# Redesigning a nanobody against arsenate reductase

The target is arsenate reductase from Bacillales: MTVTIYTQSSCSSSRKALKWLNENNITYTEKRTTSQSLTLAEFKHILSMTEDGTDEIIATNSNDFKNLDIDIDQLSIQELYNLIQQHPRMLRSPILLDEKRIQIGYNEMDIRRFIPRKVRAFELNALQKLAVE

The starting nanobody, numbered sequentially along its chain, is: QVQLVESGGGLVQAGGTLKLSCAASGSISSFNSMAWYRQAPGKQRELVASIFSDGGTLYADSVKGRFTISKDNAENTLYLRMNSLKPEDTAVYYCKAGRRINGRNYRYWGQGTQVTVSS

Structure prediction before any mutation:
């Protein structure tokens, strides 16, 4: 199981997520969207993993997005993809996904879902043995 | 405060070319974005093309490859060159400019110019 993480340069949340993945020995592949553009297939895959679509992945409160002054709800998937290619910072960052789940942004509790279930069970068993003693 | 005046519309045969101009009363280098919109009778106004302060552009799928947006900062004018025109391009075309000041977006619209494409 390999986590894919989409990051941006000059993004503290991206750095925090990478640090957490390294500290927890999680195998991952990084793609920095500010230097290497998403493919259309990657963009569609990210959207397919969300519950609410574009509302989850676009940084609508950011100045980078607000400066564009564009109603993204009127755009086709292709048009939105083309816009993001020119303005990668309008995406929220980081974006983490594996085969089963997606997480957008950094959250210390939510990111733990990327720890393999087998490892979490081992850690719990170790804590329970200490508590008995 | 900012005035936008469109020109260059008219009647053209299908397959023809038109170039629209949008003259601004002030410096267009201060705008974060400028765009062309169009509205056909009985339809909602729709985006045709945008140009951003960094020079990036966005085109509606229906016009990509046929239309070209550009601007001339020295002449304070936005352009739309429309090639291979189709009857479906018939609409009133509007110029829009956007400027972001102190965290708020301000929008300016022109009065529109009619484009009619005959078959």
């Amino acid at each position: 199981m390999t986590v894919t993480i989409y990051t941006q340069s000059s993004c503290s949340s991206s750095r925090k997520a990478l640090k957490w993945l390294n500290e927890n020995n999680i195998t991952y592949t990084e793609k920095r969207t500010t230097s290497q553009s998403l493919t259309l297939a990657e963009f569609k895959h990210i959207l397919s993993m969300t519950e609410d679509g574009t509302d989850e992945i676009i940084a609508t409160n950011s100045n980078d997005f607000k400066n564009l002054d564009i109603d993204i709800d009127q755009l086709s998937i292709q048009e939105l993809y083309n816009l993001i290619q020119q303005h990668p910072r309008m995406l929220r960052s980081p974006i983490l996904l594996d085969e089963k789940r997606i997480q957008i942004g950094y959250n210390e509790m939510d990111i733990r879902r990327f720890i393999p279930r087998k490892v979490r069970a081992f850690e719990l068993n170790a804590l329970q043995k200490l508590a008995v003693e | 405060q900012v005035q936008l005046v469109e020109s260059g519309g008219g009647l053209v045969q299908a397959g023809g070319t038109l170039k629209l101009s949008c003259a601004a009363s002030g410096s267009i280098s201060s705008f974060n974005s400028m765009a062309w919109y169009r509205q056909a009778p009985g339809k909602q106004r729709e985006l045709v093309a945008s140009i951003f302060s960094d020079g990036g552009t966005l085109y509606a799928d229906s016009v990509k490859g046929r239309f070209t947006i550009s601007k001339d900062n020295a002449e304070n004018t936005l352009y739309l060159r429309m090639n291979s025109l189709k009857p479906e391009d018939t609409a009133v075309y509007y110029c829009k400019a956007g400027r972001r000041i102190n965290g708020r977006n301000y929008r300016y619209w022109g009065q529109g110019t009619q484009v009619t494409v005959s078959s």

All structures and binding effects described here are computed, and none has been measured.

## 1. S53A

True or false: S53A makes the nanobody a weaker binder. False; its predicted binding barely shifts. Position 53 lies in CDR2, and neither serine nor alanine makes a lasting contact with the target, so the hydroxyl appears dispensable. Elsewhere, the binder's N105 stops resting against target D69. The starting design remains the parent sequence, on which the next step builds.

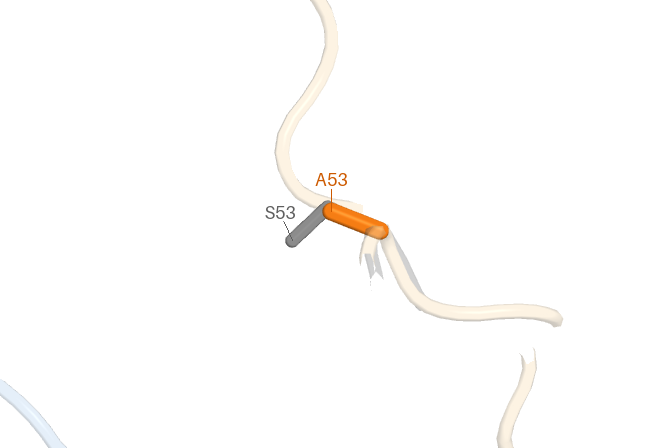
S53A is shown with the old side chain gray and the new one orange; target residues, blue in these close-ups, are too distant to appear here. The close-ups each come from a single predicted structure, whose polar contacts are dashed; the discussion ignores those that don't recur across predictions.

## 2. S50Y

Does the nanobody bind the target better with S50Y? No, it is predicted to bind far worse. S50, in CDR2, only grazes target I70, and with tyrosine there the binder has no reliable placement on the target. A large ring may simply not fit where the small serine sits. The replacement is dropped.

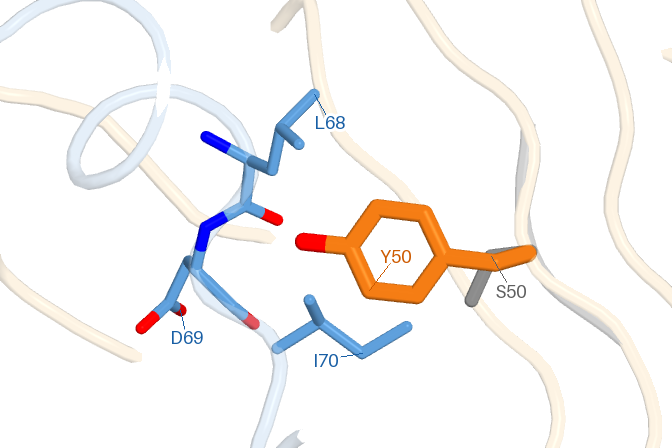
S50Y is overlaid on the parent's pose, with target L68, D69 and I70.

## 3. N32H/F52T/R107K

Does N32H/F52T/R107K reduce affinity for the target? Yes, predicted affinity falls sharply, and no convincing complex forms. In the parent sequence, N32 in CDR1 brushes target N67, F52 in CDR2 lies against target L68 and L83, and R107 in CDR3 forms a salt bridge with target D69. Threonine gives up much of phenylalanine's nonpolar surface, while lysine keeps arginine's charge but changes its shape. Any of the three replacements could be responsible, and none is kept.

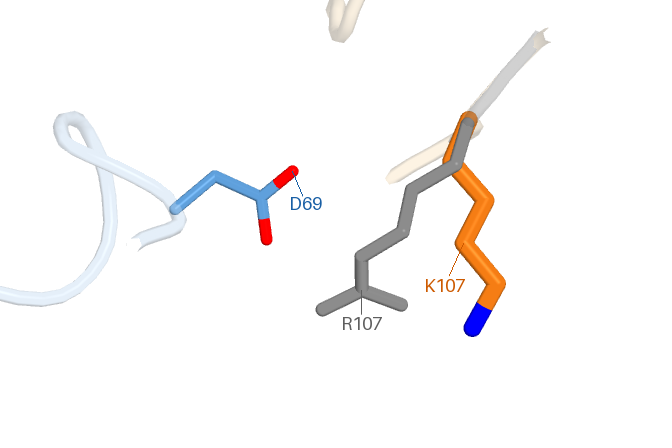
R107K is overlaid on the parent's pose, beside target D69.

## 4. G56M

In which direction does G56M push binding? Steeply downward, by prediction. G56, in CDR2, makes only glancing contact with target Q86, and the methionine variant finds no dependable binding position. Glycine takes little room and permits backbone turns that other residues resist, so crowding or loop strain could explain the loss. The parent sequence stands.

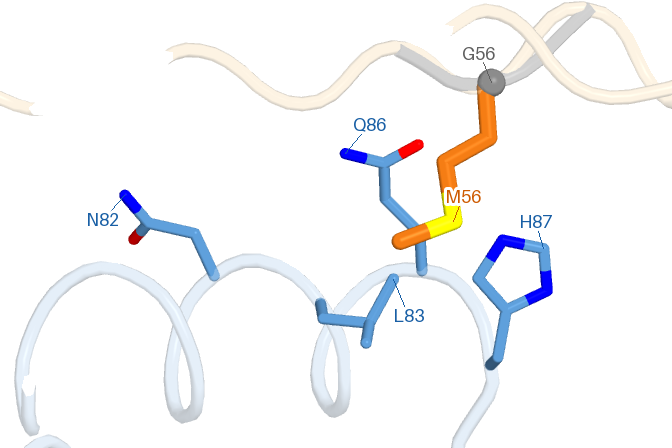
G56M is laid onto the parent's pose, with target N82, L83, Q86 and H87.

## 5. S30I/G98A/R100N

How would S30I/G98A/R100N change the interaction with the target? It is predicted to strengthen it. In CDR3, R100 hydrogen bonds to target N63 and N67, but also holds its positive charge near target K66. Asparagine gives up those bonds and the like-charge pairing, only skimming K66 and N67. Nearby, A98 settles against target D69, which glycine hardly reached. Position 30, in CDR1, has no steady contact either way, while the binder's F52 gains one with target I70.

Less repulsion and closer packing are both plausible causes, though this step cannot separate them. All three replacements enter the parent sequence.

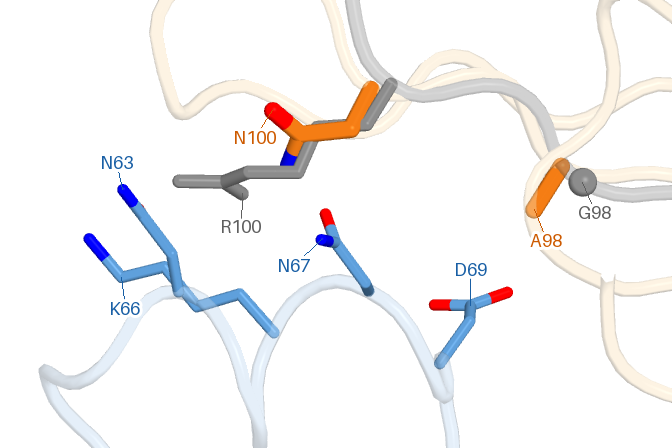
R100N and G98A appear with target N63, K66, N67 and D69.

## 6. F52P

If the F52P variant were made, would it lose its grip on the target? Yes, its modelled grip loosens greatly. The binder's F52 now nestles among target L68, I70, L83 and H87, a largely nonpolar patch well suited to an aromatic ring. Proline yields no trustworthy complex, probably because it cannot cover that patch and may also distort CDR2. F52 stays.

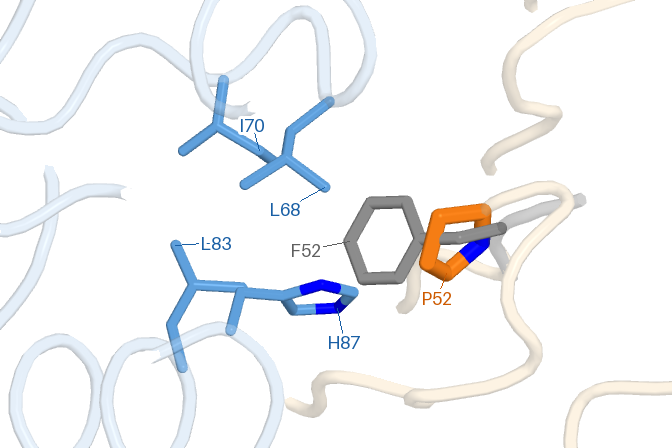
F52P is superimposed on the parent's pose, with target L68, I70, L83 and H87.

## 7. R107N

True or false: R107N weakens binding. True, predicted binding becomes much weaker. The binder's R107 leans on target D69 and pairs with its negative charge, whereas the asparagine variant cannot be placed with confidence. Shorter and neutral, asparagine cannot form a salt bridge, which suggests that arginine's charge, reach or both matter here. R107 is retained.

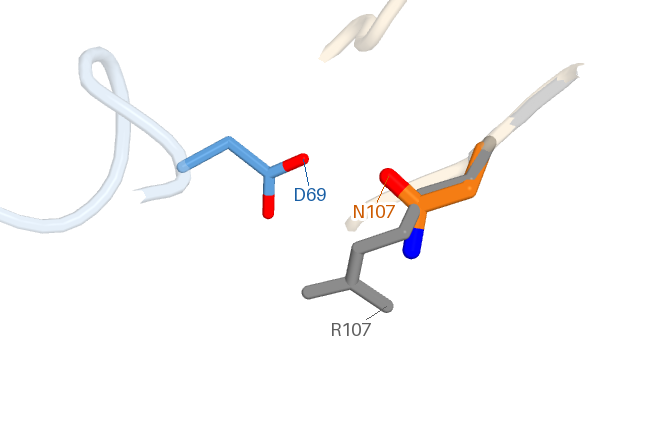
R107N is laid onto the parent's pose, next to target D69.

## 8. D54P/G56Q/Y59K

Does the nanobody bind better with D54P/G56Q/Y59K? No, far worse in the prediction, with no settled binding position. In the parent sequence, these CDR2 residues lightly touch target H87, Q86 and E79, respectively. Such faint contacts hardly explain the loss. Adding a proline and removing a glycine might reshape the loop, but no single replacement can be blamed. The set is discarded.

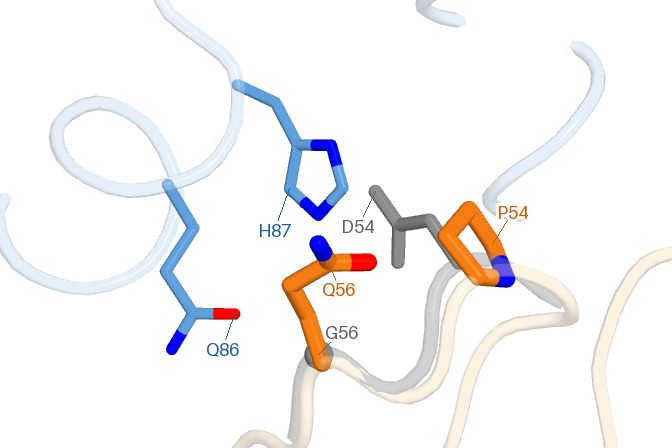
G56Q and D54P are overlaid on the parent's pose, with target Q86 and H87.

## 9. F52Q

Does F52Q reduce the binder's affinity? Yes, computed affinity drops steeply. The ring's contacts with target L68, I70, L83 and H87 give way to no well-defined interface. Glutamine has reasonable length, but its flexible chain and polar tip are probably a poor substitute for a flat hydrophobic face. The parent sequence is unchanged.

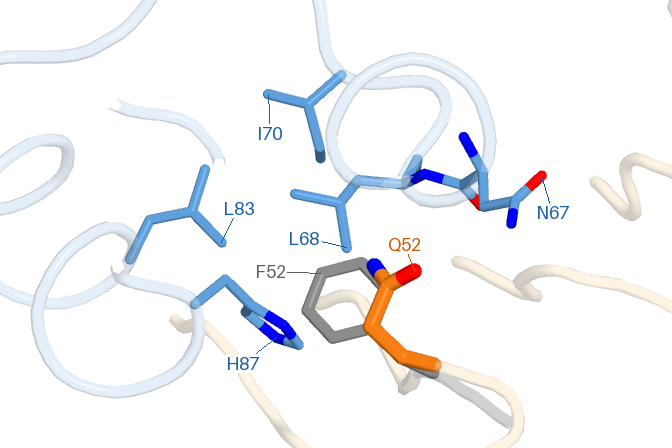
F52Q is laid onto the parent's pose, with target N67, L68, I70, L83 and H87.

## 10. Y59F

In which direction does Y59F push binding? Nowhere much; predicted binding stays about level. With or without its hydroxyl, this CDR2 ring only grazes target E79, so the hydroxyl seems to contribute little. The binder's framework residue D61 picks up a contact with target Q78, without evident benefit. The parent sequence keeps Y59.

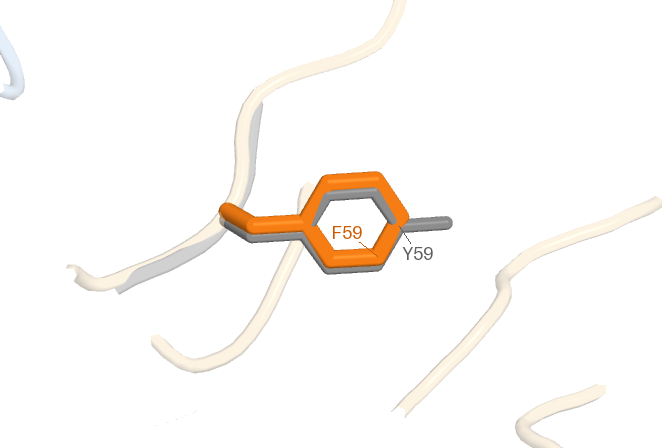
Y59F is shown with no target residue near enough to be drawn.

## 11. F52N

How would F52N change the interaction? It is expected to weaken it severely. Asparagine is both smaller and more polar than the phenylalanine that lies against target L68, I70, L83 and H87, and no credible complex emerges. Together with the proline and glutamine results, this points to a need for hydrophobic bulk at binder position 52. The replacement is rejected.

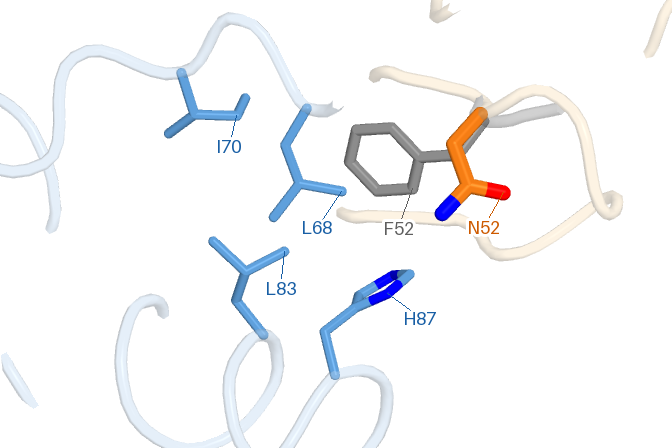
F52N is overlaid on the parent's pose, with target L68, I70, L83 and H87.

## 12. D54N/L58G/N100D

Would a D54N/L58G/N100D variant lose its grip? Yes, its predicted grip is far looser, leaving its placement uncertain. L58, in CDR2, rests against target L75, E79 and L83, and glycine has no side chain to fill that space. The binder's D54 only brushes target H87, as its N100 does target K66 and N67. Lost leucine packing is one plausible cause, but two charge changes accompany it. None carries forward.

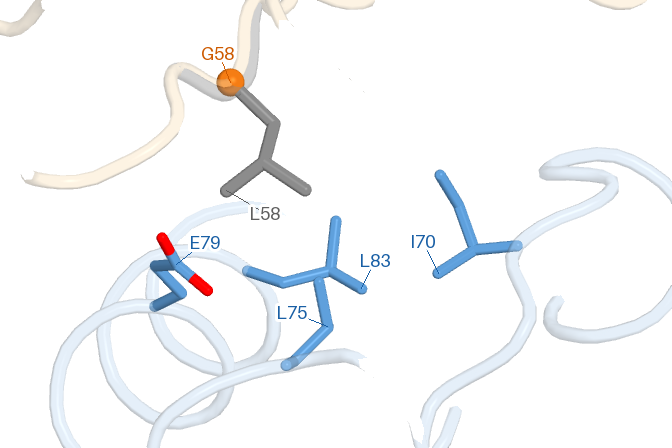
L58G is superimposed on the parent's pose, with target I70, L75, E79 and L83.

## 13. N32T/D54E/G56H

True or false: N32T/D54E/G56H makes a weaker binder. True, it is predicted to be far weaker, with no reliable bound arrangement. In the parent sequence, N32 sits against target N67, while D54 and G56 just reach target H87 and Q86. The result fits a preference for glycine at 56, although the branched threonine or longer glutamate could also contribute. All three are set aside.

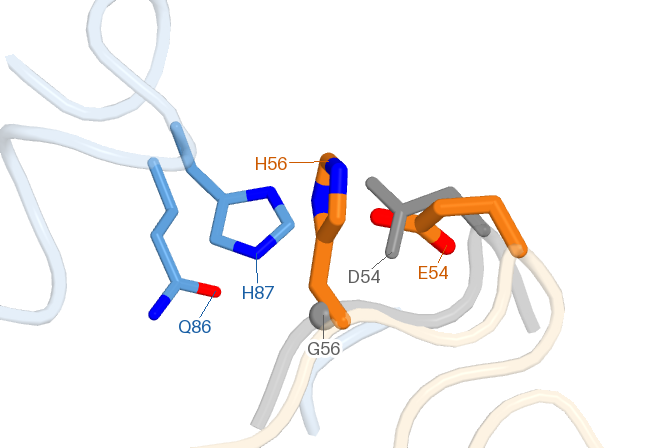
G56H and D54E are laid onto the parent's pose, with target Q86 and H87.

## 14. N105V

Does the nanobody bind better with N105V? Yes, it is predicted to bind better. N105, in CDR3, hydrogen bonds to the backbone of target K66 and lies against target D69. Valine loses that bond but fits against both residues. Two other hydrogen bonds appear, from binder N100 to target N63 and from the backbone of binder G103 to target K66.

Even charged residues have nonpolar carbons, and valine may use these to seat the loop more snugly. N105V joins the parent sequence.

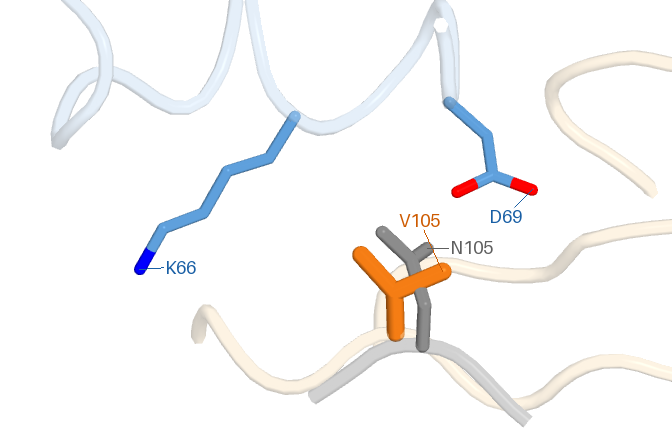
N105V appears with target K66 and D69.

## 15. S33H/S50T/F52Y

Does S33H/S50T/F52Y reduce affinity? Yes, modelled affinity falls a long way, and no clear binding position remains. In the parent sequence, S33 in CDR1 touches target L68 and hydrogen bonds to its backbone, S50 skims target I70, and F52 occupies the nonpolar patch. Each replacement adds bulk around the same stretch of target, so crowding is plausible, though tyrosine's own effect is unknown. The variant is dropped.

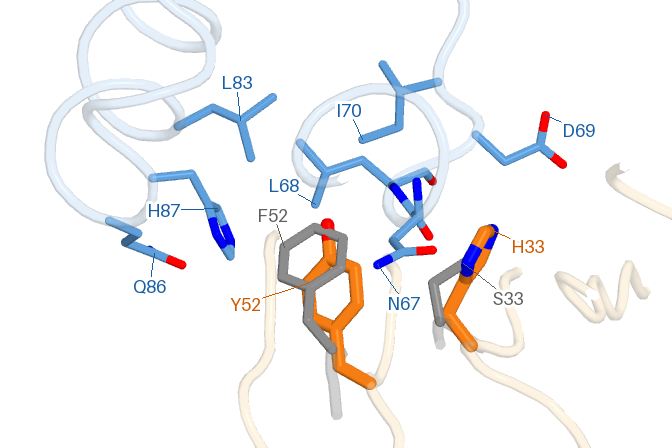
F52Y and S33H appear with target N67, L68, D69, I70, L83, Q86 and H87.

## 16. S33T/Y59S/G103T

In which direction does S33T/Y59S/G103T push binding? Far downward in the prediction, and the binder shifts on the target. Its residue 33 leaves target L68 for target D55. S59 lacks tyrosine's faint contact with target E79, and T103 lacks glycine's backbone hydrogen bond to target K66. Binder D54 also loses a hydrogen bond to target H87, and binder L58 parts from target L75. The branched threonines may disturb close-fitting loops, but the individual effects are unresolved. The parent sequence stands.

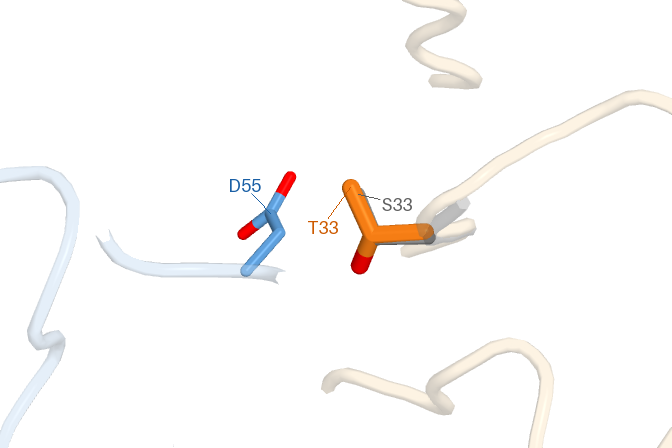
S33T is shown with target D55, with the parent binder laid onto the new pose.

## What the target wants from a binder

The best design overall carries S30I/G98A/R100N/N105V, from steps 5 and 14. It is predicted to bind far better than the starting nanobody, with a confidently modelled interface.

Its sequence is: QVQLVESGGGLVQAGGTLKLSCAASGSISIFNSMAWYRQAPGKQRELVASIFSDGGTLYADSVKGRFTISKDNAENTLYLRMNSLKPEDTAVYYCKAARNINGRVYRYWGQGTQVTVSS

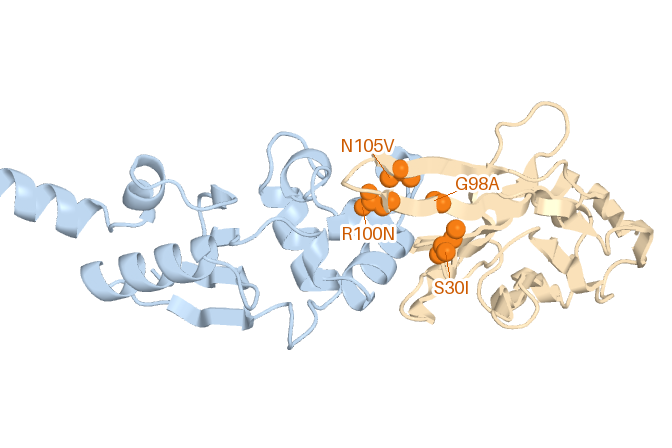
The final complex shows the target in pale blue, the binder in pale orange and the side chains that differ from the start as orange spheres.

The predictions favor hydrophobic CDR2 side chains over the target's nonpolar surface: F52 against L68, I70, L83 and H87, and probably L58 against L75 and L83. They also favor positive charge at target D69, which forms salt bridges with binder K96 and R107, although only R107 is tested.

Along target N63 to D69, the favored CDR3 has compact, neutral residues: A98 and V105 for packing, and N100 and the G103 backbone for hydrogen bonds. Of these, only valine's benefit is isolated. Further hydrogen bonds link binder S33, D54, T57 and D61 to target L68, H87, Q86 and S76, respectively.

The predictions argue against proline or polar amides at binder position 52, a large ring at 50, a bulky side chain in place of G56, and a short neutral one in place of R107. More tentatively, they favor keeping positive charge away from target K66.